The target is a DOT1 domain-containing protein from Saprolegniaceae, possibly one domain of a longer chain; the DOT1 family is best known for methylating histone H3.

Target sequence: MDFHPARLYRNSAPEATVAERLRAAFLEGDYEHLQTLLDEATATTTLCCVNPTSALLALVVDALRDLPRPGTVLSIGSGSGLLEFLLDARLGDDGLDVHGVDIAPINAFAPFFDVVQEDLRPSLQGVTVLLAVYLRRPSLLLTYLNWFPHVHKLVLIGPKNEDPIADATTAAGVGAWGALEVRVMNHTALAPWDMLQVWARHTT

The starting binder was a nanobody, a single antibody domain that reaches its target with three loops, CDR1 to CDR3, and here also with part of its framework. Its residues are numbered sequentially along the chain, not by an antibody scheme.

Starting design: EVQLVESGGGLVQAGGSLRLSCAASGSLSSFKRVGWYRQAPGKQRVVVASINTRGIILYSNSVKGRFTISRDNAKNTVYLQMNSLKPEDTAVYYCWLLSRSGKIYWGQGTQVTVSS

In silico complex, binder last:
Amino acid sequence: MDFHPARLYRNSAPEATVAERLRAAFLEGDYEHLQTLLDEATATTTLCCVNPTSALLALVVDALRDLPRPGTVLSIGSGSGLLEFLLDARLGDDGLDVHGVDIAPINAFAPFFDVVQEDLRPSLQGVTVLLAVYLRRPSLLLTYLNWFPHVHKLVLIGPKNEDPIADATTAAGVGAWGALEVRVMNHTALAPWDMLQVWARHTT
Amino acid sequence: EVQLVESGGGLVQAGGSLRLSCAASGSLSSFKRVGWYRQAPGKQRVVVASINTRGIILYSNSVKGRFTISRDNAKNTVYLQMNSLKPEDTAVYYCWLLSRSGKIYWGQGTQVTVSS
């Protein structure tokens, strides 16, 4: 039996995926290592529709700068919870807390995640921001804006060509609620096909 | 460095109750979130419950209505009251803290075994 140690060693011990390395870093309790792995990645992982790099998180945090504290950022369709966990950690003691909801029980990272039914209001108080990343059902924006009347800002991240505000009913409802404050496209923190939008509630 | 010591695990019959405690060496008010994870044999460590500094609580769907998380900031202790225990609740339970600077601290774990 001819055995080439380096060759056989590589063949018998498959490399850890990005997702496996991210989970290991999370279990080691090292947010900074987790963030470093994401900042060094050149593509999105299977764990998140966007790459939650330090640069992307900075764009989101900047959108939240002028909001009253304390408050809750409610992420709709949070999935694995990776983005929500990193955002919550980066916010630190800012006075904004992150909470995620999804209809699927696939959360792996965030200890502040709830699995919900589409027609049942989440039991939360103090929601001042809605965050939606790759939202597939535009009507959920209007539902959540109605359920959480103290929301001051809506933050949307997703593909330019699948903008939930392009839906006519959703555009009318969001436009009655607030106005576009910021649109970011072609930014190095975003994939070339993504945009970030910030909508702010009309002042009264 | 923060140290976490869990207690209250053990063997219990299905339908029974246990109360887990986690004593922290530092002030709980200095942590953004505190909570419990569990790891069943051959499975990934998953969230059970958490509570933040504003008193916002989350429970996993599998434990809602049966488990209650609480904290006592004066004693620097987090509790998990576990009622109506099922064999599926058998796991190592880990206390967990998230600091305001984003560091994560894990306890060593305490075994909970629910016999049928």

In the starting model, CDR1 sat over the acidic end of a target helix. K32 formed a salt bridge with the target's D88 and hydrogen-bonded to the backbone of D88 and G92, while its neighbor R33 also paired with D88, hydrogen-bonded to the backbone of V98 and lay against F112. CDR2 ran along the target's strands: R54 formed a salt bridge with D97, hydrogen-bonded to T72 and to the backbone of G71, and rested on P70. S50 hydrogen-bonded to the backbone of P111, and L58 covered a greasy patch around F112 and F113. In CDR3, W96 touched P111, R100 leaned on D93, and I104 nestled among F26, G29 and F85. Framework residues closed the edge, with Y37, R45 and W106 near F26 and L27, and K64 paired with D114.

No laboratory test stands behind any of this: the structures, and every effect on binding described below, were computed by a structure prediction model.

## Trial 1: R100D

The mutation R100D, in CDR3, left computed binding about where it was, so the starting design remained the current lead. R100 had rested against the target's D93. In its place, the shorter, negatively charged D100 only grazed G92. An acid gains no charge attraction from an acidic neighbor, which may be why the contact with D93 disappeared. Elsewhere, R54 settled against D97 and L98 against F85, and these small gains perhaps offset the loss.

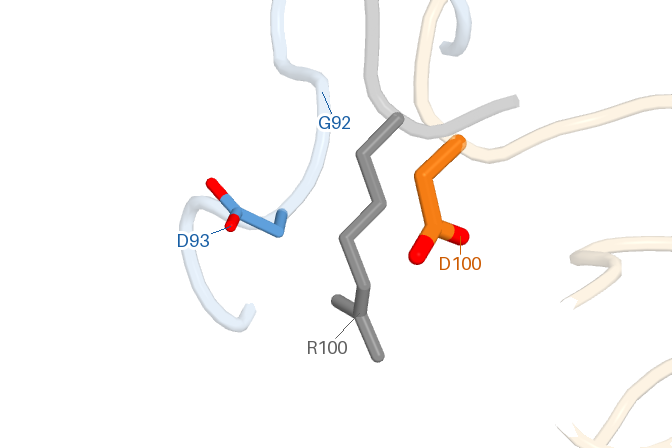
Close-up of R100D, with the old side chain in gray, the new one in orange, and target residues G92 and D93 in blue. Each close-up shows one of several predicted models, with close polar atoms joined by dashes; the text follows the consensus of the predictions, so the two can differ.

## Trial 2: R54K

R54K, in CDR2, was predicted to impair binding, and R54 was kept. That arginine had served several target residues at once: the acid D97, the side chain of T72, the backbone of G71 and the face of P70. Lysine keeps the positive charge, but the model could not place the variant with confidence, so no new contacts can be read. The likely inference is that charge alone was not enough here, and that arginine's larger, more versatile polar end mattered.

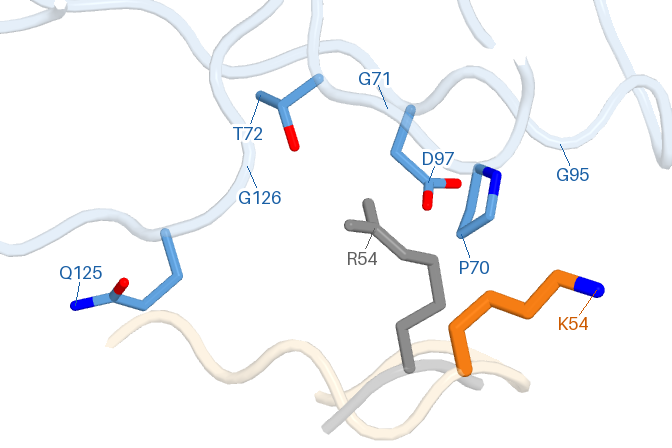
Close-up of R54K, showing target residues P70, G71, T72, G95, D97, Q125 and G126.

## Trial 3: K32Y

With K32Y, in CDR1, computed binding went down sharply, and the mutation was dropped. K32 had been tied to the helix end by its salt bridge with D88 and its hydrogen bonds to the backbone of D88 and G92. Tyrosine is neutral and cannot replace that salt bridge, a probable reason for the large loss. The variant's placement was too uncertain to show what Y32 would touch instead.

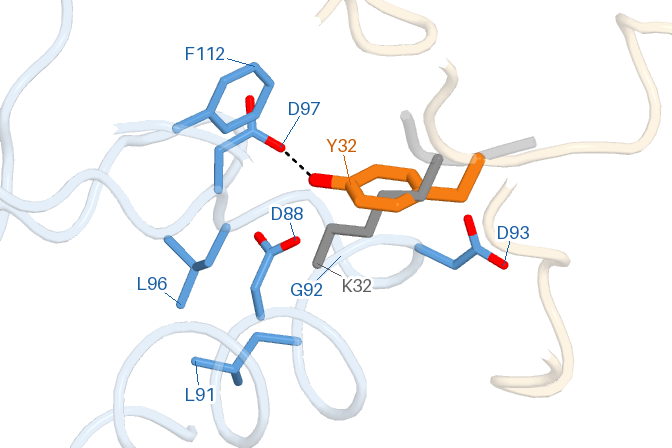
Close-up of K32Y, showing target residues D88, L91, G92, D93, L96, D97 and F112.

## Trial 4: R33K and W96R

This trial paired R33K in CDR1 with W96R in CDR3, and the double mutant was expected to be a far weaker binder. Neither change was carried forward. R33 had combined a salt bridge to D88 with a hydrogen bond to the backbone of V98 and contact with F112; W96 had lain against P111. Exchanging a broad aromatic ring for a charged chain beside a proline probably costs nonpolar contact. Still, the two mutations came together and the model gave no dependable placement, so the damage cannot be divided between them.

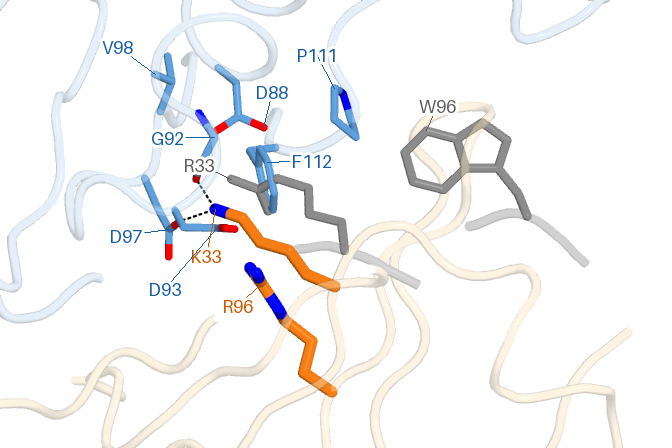
Close-up of R33K and W96R, showing target residues D88, G92, D93, D97, V98, P111 and F112.

## Trial 5: R54N and L58Y

R54N and L58Y, both in CDR2, were modelled together and produced essentially no change in predicted affinity. The current lead stayed as it was. N54, short and uncharged, lost the salt bridge to D97 and the hydrogen bonds around it, keeping only a faint touch on P70 and G95. Y58 still covered H99, F112 and F113 and added a hydrogen bond to the backbone of F113, though it let go of P111 and D114. One reading is that the tyrosine, both aromatic and polar, made up for the weakened position 54, but neither mutation was isolated.

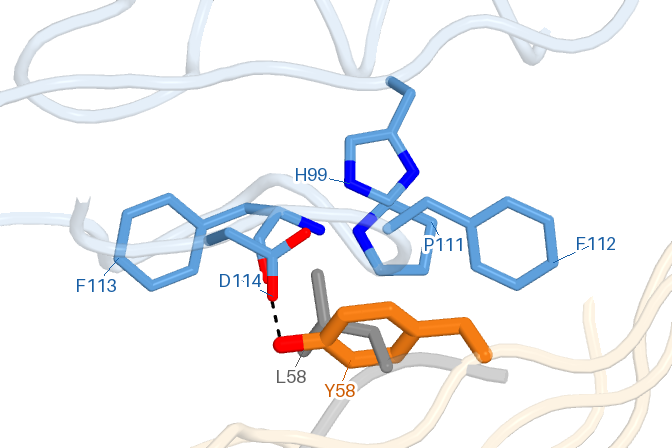
Close-up of L58Y, showing target residues H99, P111, F112, F113 and D114.

## Trial 6: R54Y and Y59K

R54Y and Y59K, neighbors in CDR2, were together predicted to reduce affinity, and both were set aside. R54 again stood to lose its salt bridge with D97, which a neutral tyrosine cannot form. Y59 had made only slight contact with F113, so there was less to lose at that position. That makes R54Y the more likely source of the harm, but the pair was not separated, and the variant's position on the target was unclear.

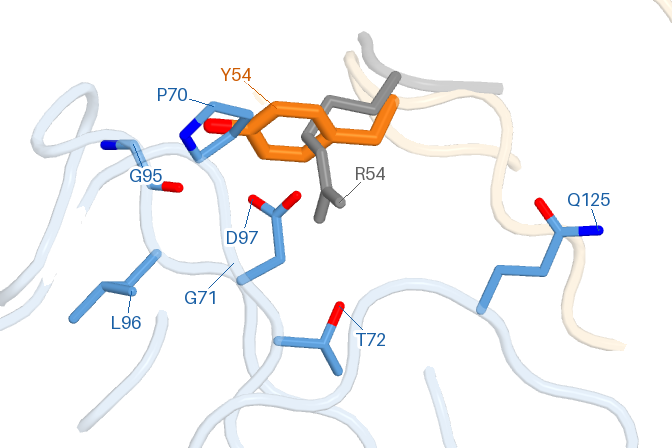
Close-up of R54Y, with the variant laid onto the earlier design's pose and target residues P70, G71, T72, G95, L96, D97 and Q125 shown.

## Trial 7: R33Y

R33Y, in CDR1, was predicted to improve binding and became part of the current lead. The arginine's salt bridge with D88 and its hydrogen bond to the backbone of V98 were gone. Y33 instead hydrogen-bonded to D88 and lay against D88, P111 and F112. A side chain that is both aromatic and polar probably suits this spot, where an acid sits close to nonpolar residues. The surroundings shifted too: N61 gained a hydrogen bond to the backbone of V115 and L98 reached F85, while R54 lost its bond to the backbone of G71 and L58 its contact with D114.

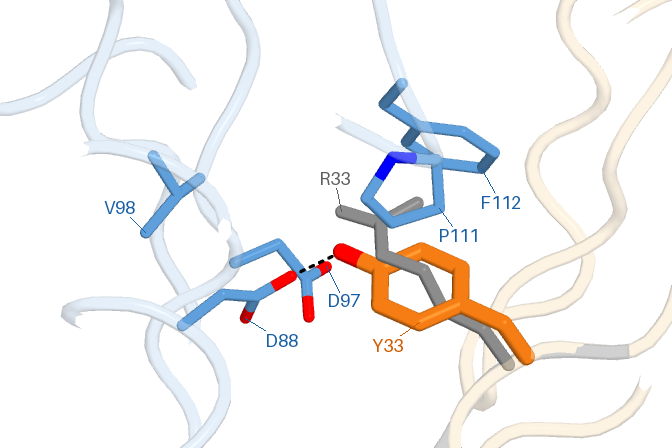
Close-up of R33Y, showing target residues D88, D97, V98, P111 and F112.

## Trial 8: R100T

Made on the lead carrying Y33, the CDR3 mutation R100T was expected to enhance affinity, and it too was carried forward. In this background R100 had formed a salt bridge with D93 as well as resting against it. T100 kept the contact but gave up the charge pairing. The listed contacts therefore do not explain the gain; if anything, they point the other way. What can be said is that the salt bridge did not appear essential to the model.

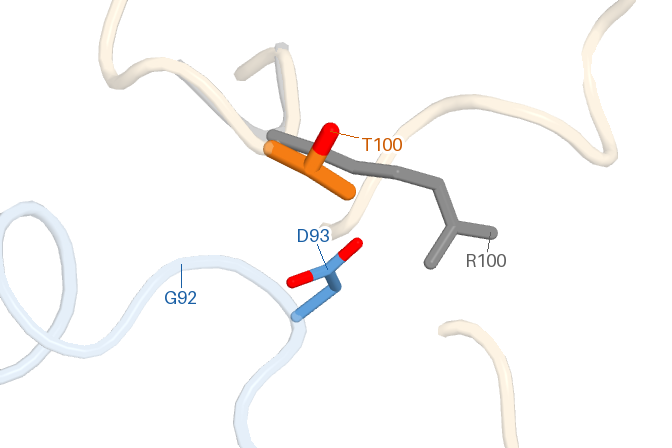
Close-up of R100T, showing target residues G92 and D93.

## Trial 9: K32R

K32R, a change of one positive side chain for another in CDR1, was predicted to impair binding. The lead kept its lysine, which by now also hydrogen-bonded to the backbone of L96. R32 preserved the salt bridge with D88 and the hydrogen bonds to the backbone of D88 and G92, but not the one to L96. Arginine is bulkier, and may fit less well among these neighbors. R54 regained its bond to the backbone of G71 and L58 touched H99, yet the prediction still fell.

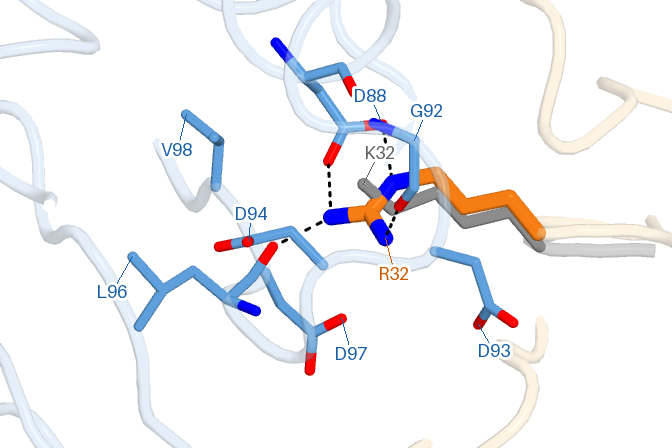
Close-up of K32R, showing target residues D88, G92, D93, D94, L96, D97 and V98.

## Trial 10: G102Q

Computed binding went down with G102Q, in CDR3, and G102 was retained. The glycine, having no side chain, had come only marginally near Y31 and A89. Q102 lay against both and hydrogen-bonded to the backbone of A89. More contact thus came with a worse prediction, which the contacts leave unexplained. A loss of the loop flexibility that glycine allows is one possibility.

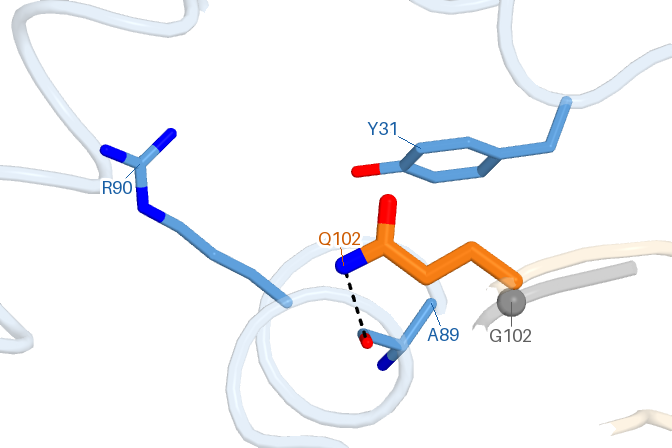
Close-up of G102Q, showing target residues Y31, A89 and R90.

## Trial 11: R54G

R54G, in CDR2, was expected to make a weaker binder, so the arginine stayed. In the current lead R54 paired with D97, hydrogen-bonded to T72 and rested on P70. Glycine has no side chain to do any of this, and G54 held no lasting contact with the target. K32 also lost its hydrogen bond to the backbone of L96. The loss of R54's charge and reach is the simplest explanation.

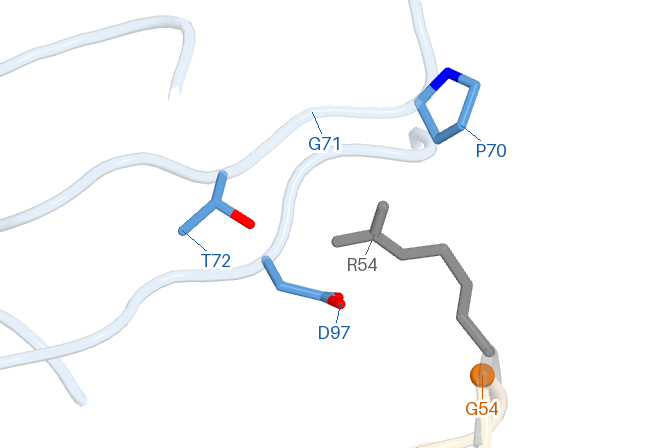
Close-up of R54G, showing target residues P70, G71, T72 and D97.

## Trial 12: K32Y

K32Y returned, now on the lead with Y33 and T100, and again computed binding fell steeply. Lysine was kept. The salt bridge to D88 and the hydrogen bonds to the backbone of D88, G92 and L96 were all at stake, and once more the model found no reliable placement for the variant. The same large loss in two backgrounds strengthens the inference that a positive charge is needed beside D88.

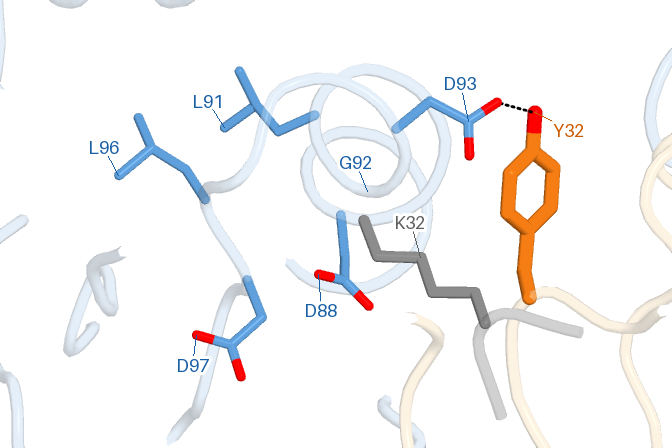
Close-up of K32Y in the updated lead, showing target residues D88, L91, G92, D93, L96 and D97.

## Trial 13: I104M

I104M, in CDR3, was predicted to leave affinity nearly unchanged, and the lead kept I104. The isoleucine had touched F26, G29 and F85; M104 held on to the two phenylalanines and lost only G29. Both side chains are nonpolar and of similar size, which probably accounts for the even result.

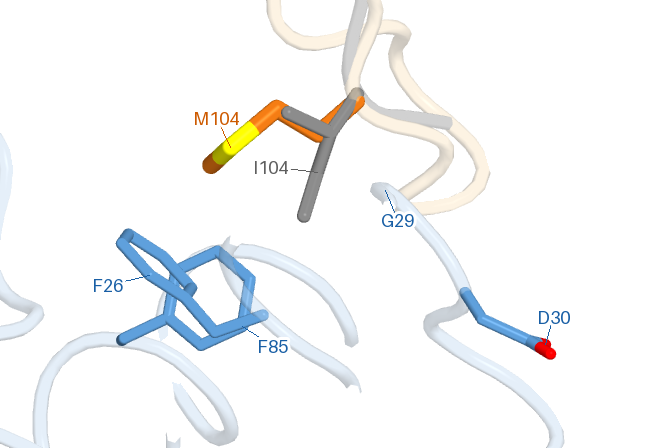
Close-up of I104M, showing target residues F26, G29, D30 and F85.

## Trial 14: Y33F and S50F

Y33F in CDR1 and S50F in CDR2 were made together, and the pair was predicted to impair binding severely. Neither was kept. Phenylalanine at 33 lacks the polar group with which Y33 could hydrogen-bond to D88. At 50, a small serine bonded to the backbone of P111 gave way to a large ring that can make no such bond. Either loss could matter, but the mutations were not separated and the variant had no trustworthy pose.

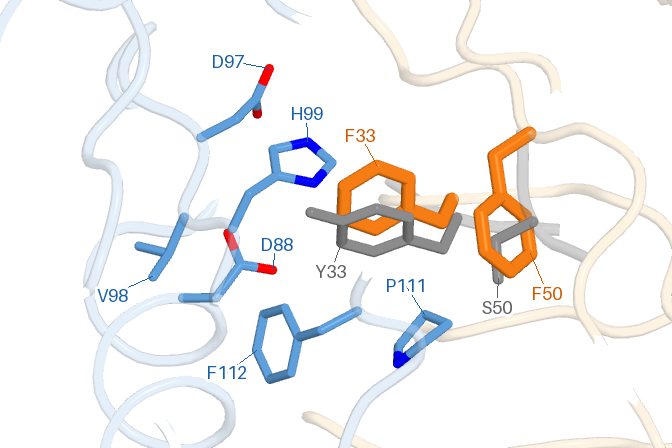
Close-up of Y33F and S50F, showing target residues D88, D97, V98, H99, P111 and F112.

## Trial 15: K32R and I56L

K32R, this time with I56L in CDR2, was again expected to reduce affinity, and the lead did not change. R32 kept its salt bridge with D88 but missed the backbone of L96, as it had alone. L56 lay against F112 just as I56 had, as expected of two nonpolar side chains of equal size. R54 lost its hydrogen bond to T72 and T100 its contact with D93. Since K32R alone had also scored lower, it is the likelier cause, though I56L was never tested by itself.

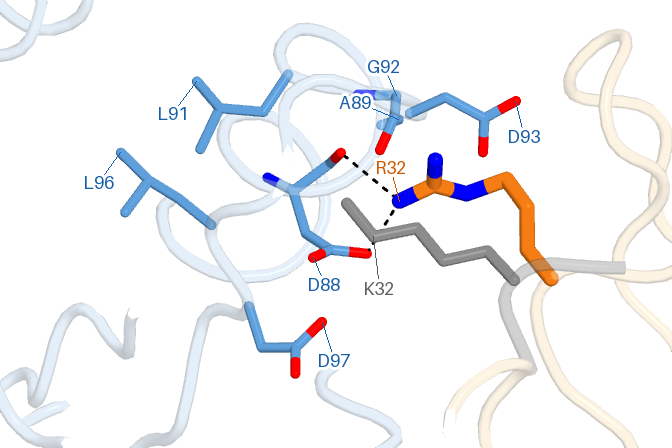
Close-up of K32R from the double mutant with I56L, showing target residues D88, A89, L91, G92, D93, L96 and D97.

## Trial 16: K32R and G102Q

K32R combined with G102Q was predicted to impair binding, as each had separately, and the lead stood. R32 formed salt bridges with both D88 and D93, but its hydrogen bonds to the target backbone were gone. Q102 rested against Y31 and A89, while L98 lost F85. The added charge pairing evidently did not make up for the rest in the model.

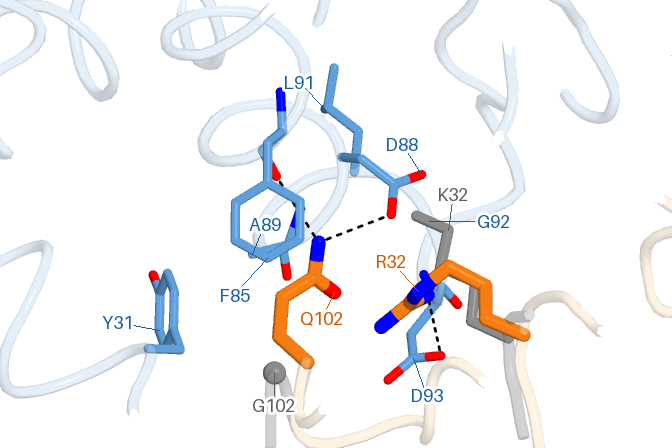
Close-up of K32R and G102Q, showing target residues Y31, F85, D88, A89, L91, G92 and D93.

## Trial 17: L58S and G102Q

L58S, in CDR2, joined G102Q, in CDR3, and the pair was predicted to improve binding by a large margin. Both were carried forward. S58 kept contact with F112 but gave up F113. Q102 hydrogen-bonded to the side chain of Y31 and lay against Y31 and A89. R54 regained the backbone of G71, W96 reached F85 and L98 reached A89, while I104 let go of F26. Because G102Q alone had looked harmful in this same background, the gain depended on L58S, either by itself or in partnership with Q102. L58S was not tested alone, and the contacts do not settle which.

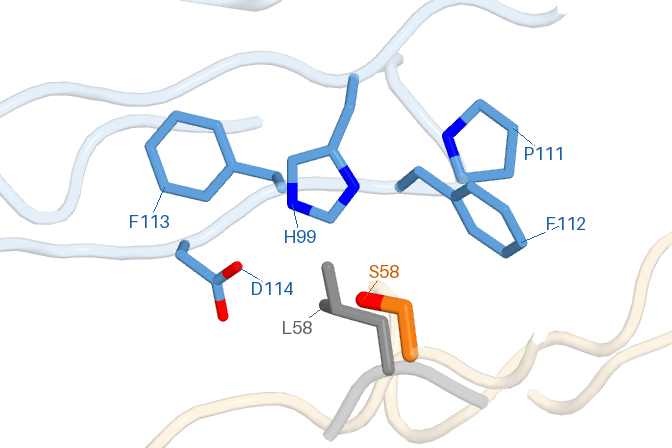
Close-up of L58S, showing target residues H99, P111, F112, F113 and D114.

## The overall best

The best design carried R33Y, R100T, L58S and G102Q, and was predicted to bind far more strongly than the starting nanobody.

Best design: EVQLVESGGGLVQAGGSLRLSCAASGSLSSFKYVGWYRQAPGKQRVVVASINTRGIISYSNSVKGRFTISRDNAKNTVYLQMNSLKPEDTAVYYCWLLSTSQKIYWGQGTQVTVSS

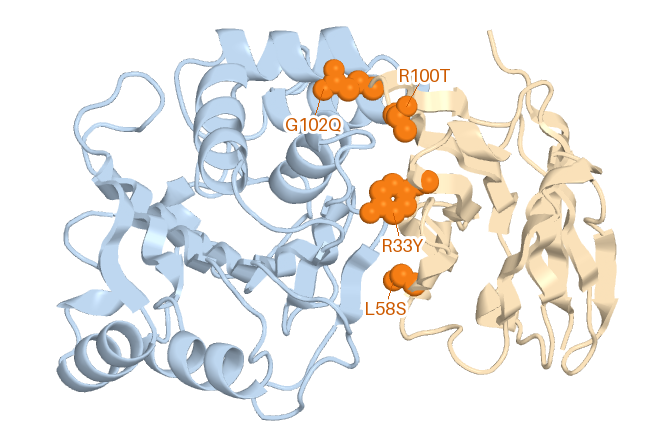
The whole final complex, with the target in pale blue, the binder in pale orange, and the side chains that differ from the start as orange spheres.

## What this target wants from a binder

The predictions favored a lysine at position 32 above all. It answered the acid D88 and bonded to the nearby backbone; tyrosine was much worse both times, and arginine was worse alone and in both pairs. Charge was needed, it seems, but lysine suited the site better.

At position 33, next door, they favored tyrosine, which joined a hydrogen bond to D88 with contact on P111 and F112. Lysine and phenylalanine there appeared only in poor double mutants, so the case against them is suggestive.

Position 54 favored arginine, facing D97, T72, G71 and P70. Lysine and glycine were worse, as was tyrosine alongside Y59K. Asparagine broke even beside L58Y, so the arginine may be replaceable when something else compensates.

Around P111 and F112, the small, polar S50 and the broad W96 are sensible to keep, though each was changed only within a damaging pair. Position 58 tolerated tyrosine in one pair, and serine featured in the strongest gain, so a large nonpolar group does not seem required there. Glutamine at 102 is best considered together with S58, since it was unfavorable without it.

Near D93, position 100 favored threonine over arginine, while aspartate merely matched arginine. Position 104 accepted either isoleucine or methionine against the target's greasy pocket.

The main things to avoid, on these predictions, are removing the positive charge at 32, assuming that lysine and arginine are interchangeable, and judging a mutation by added contacts alone.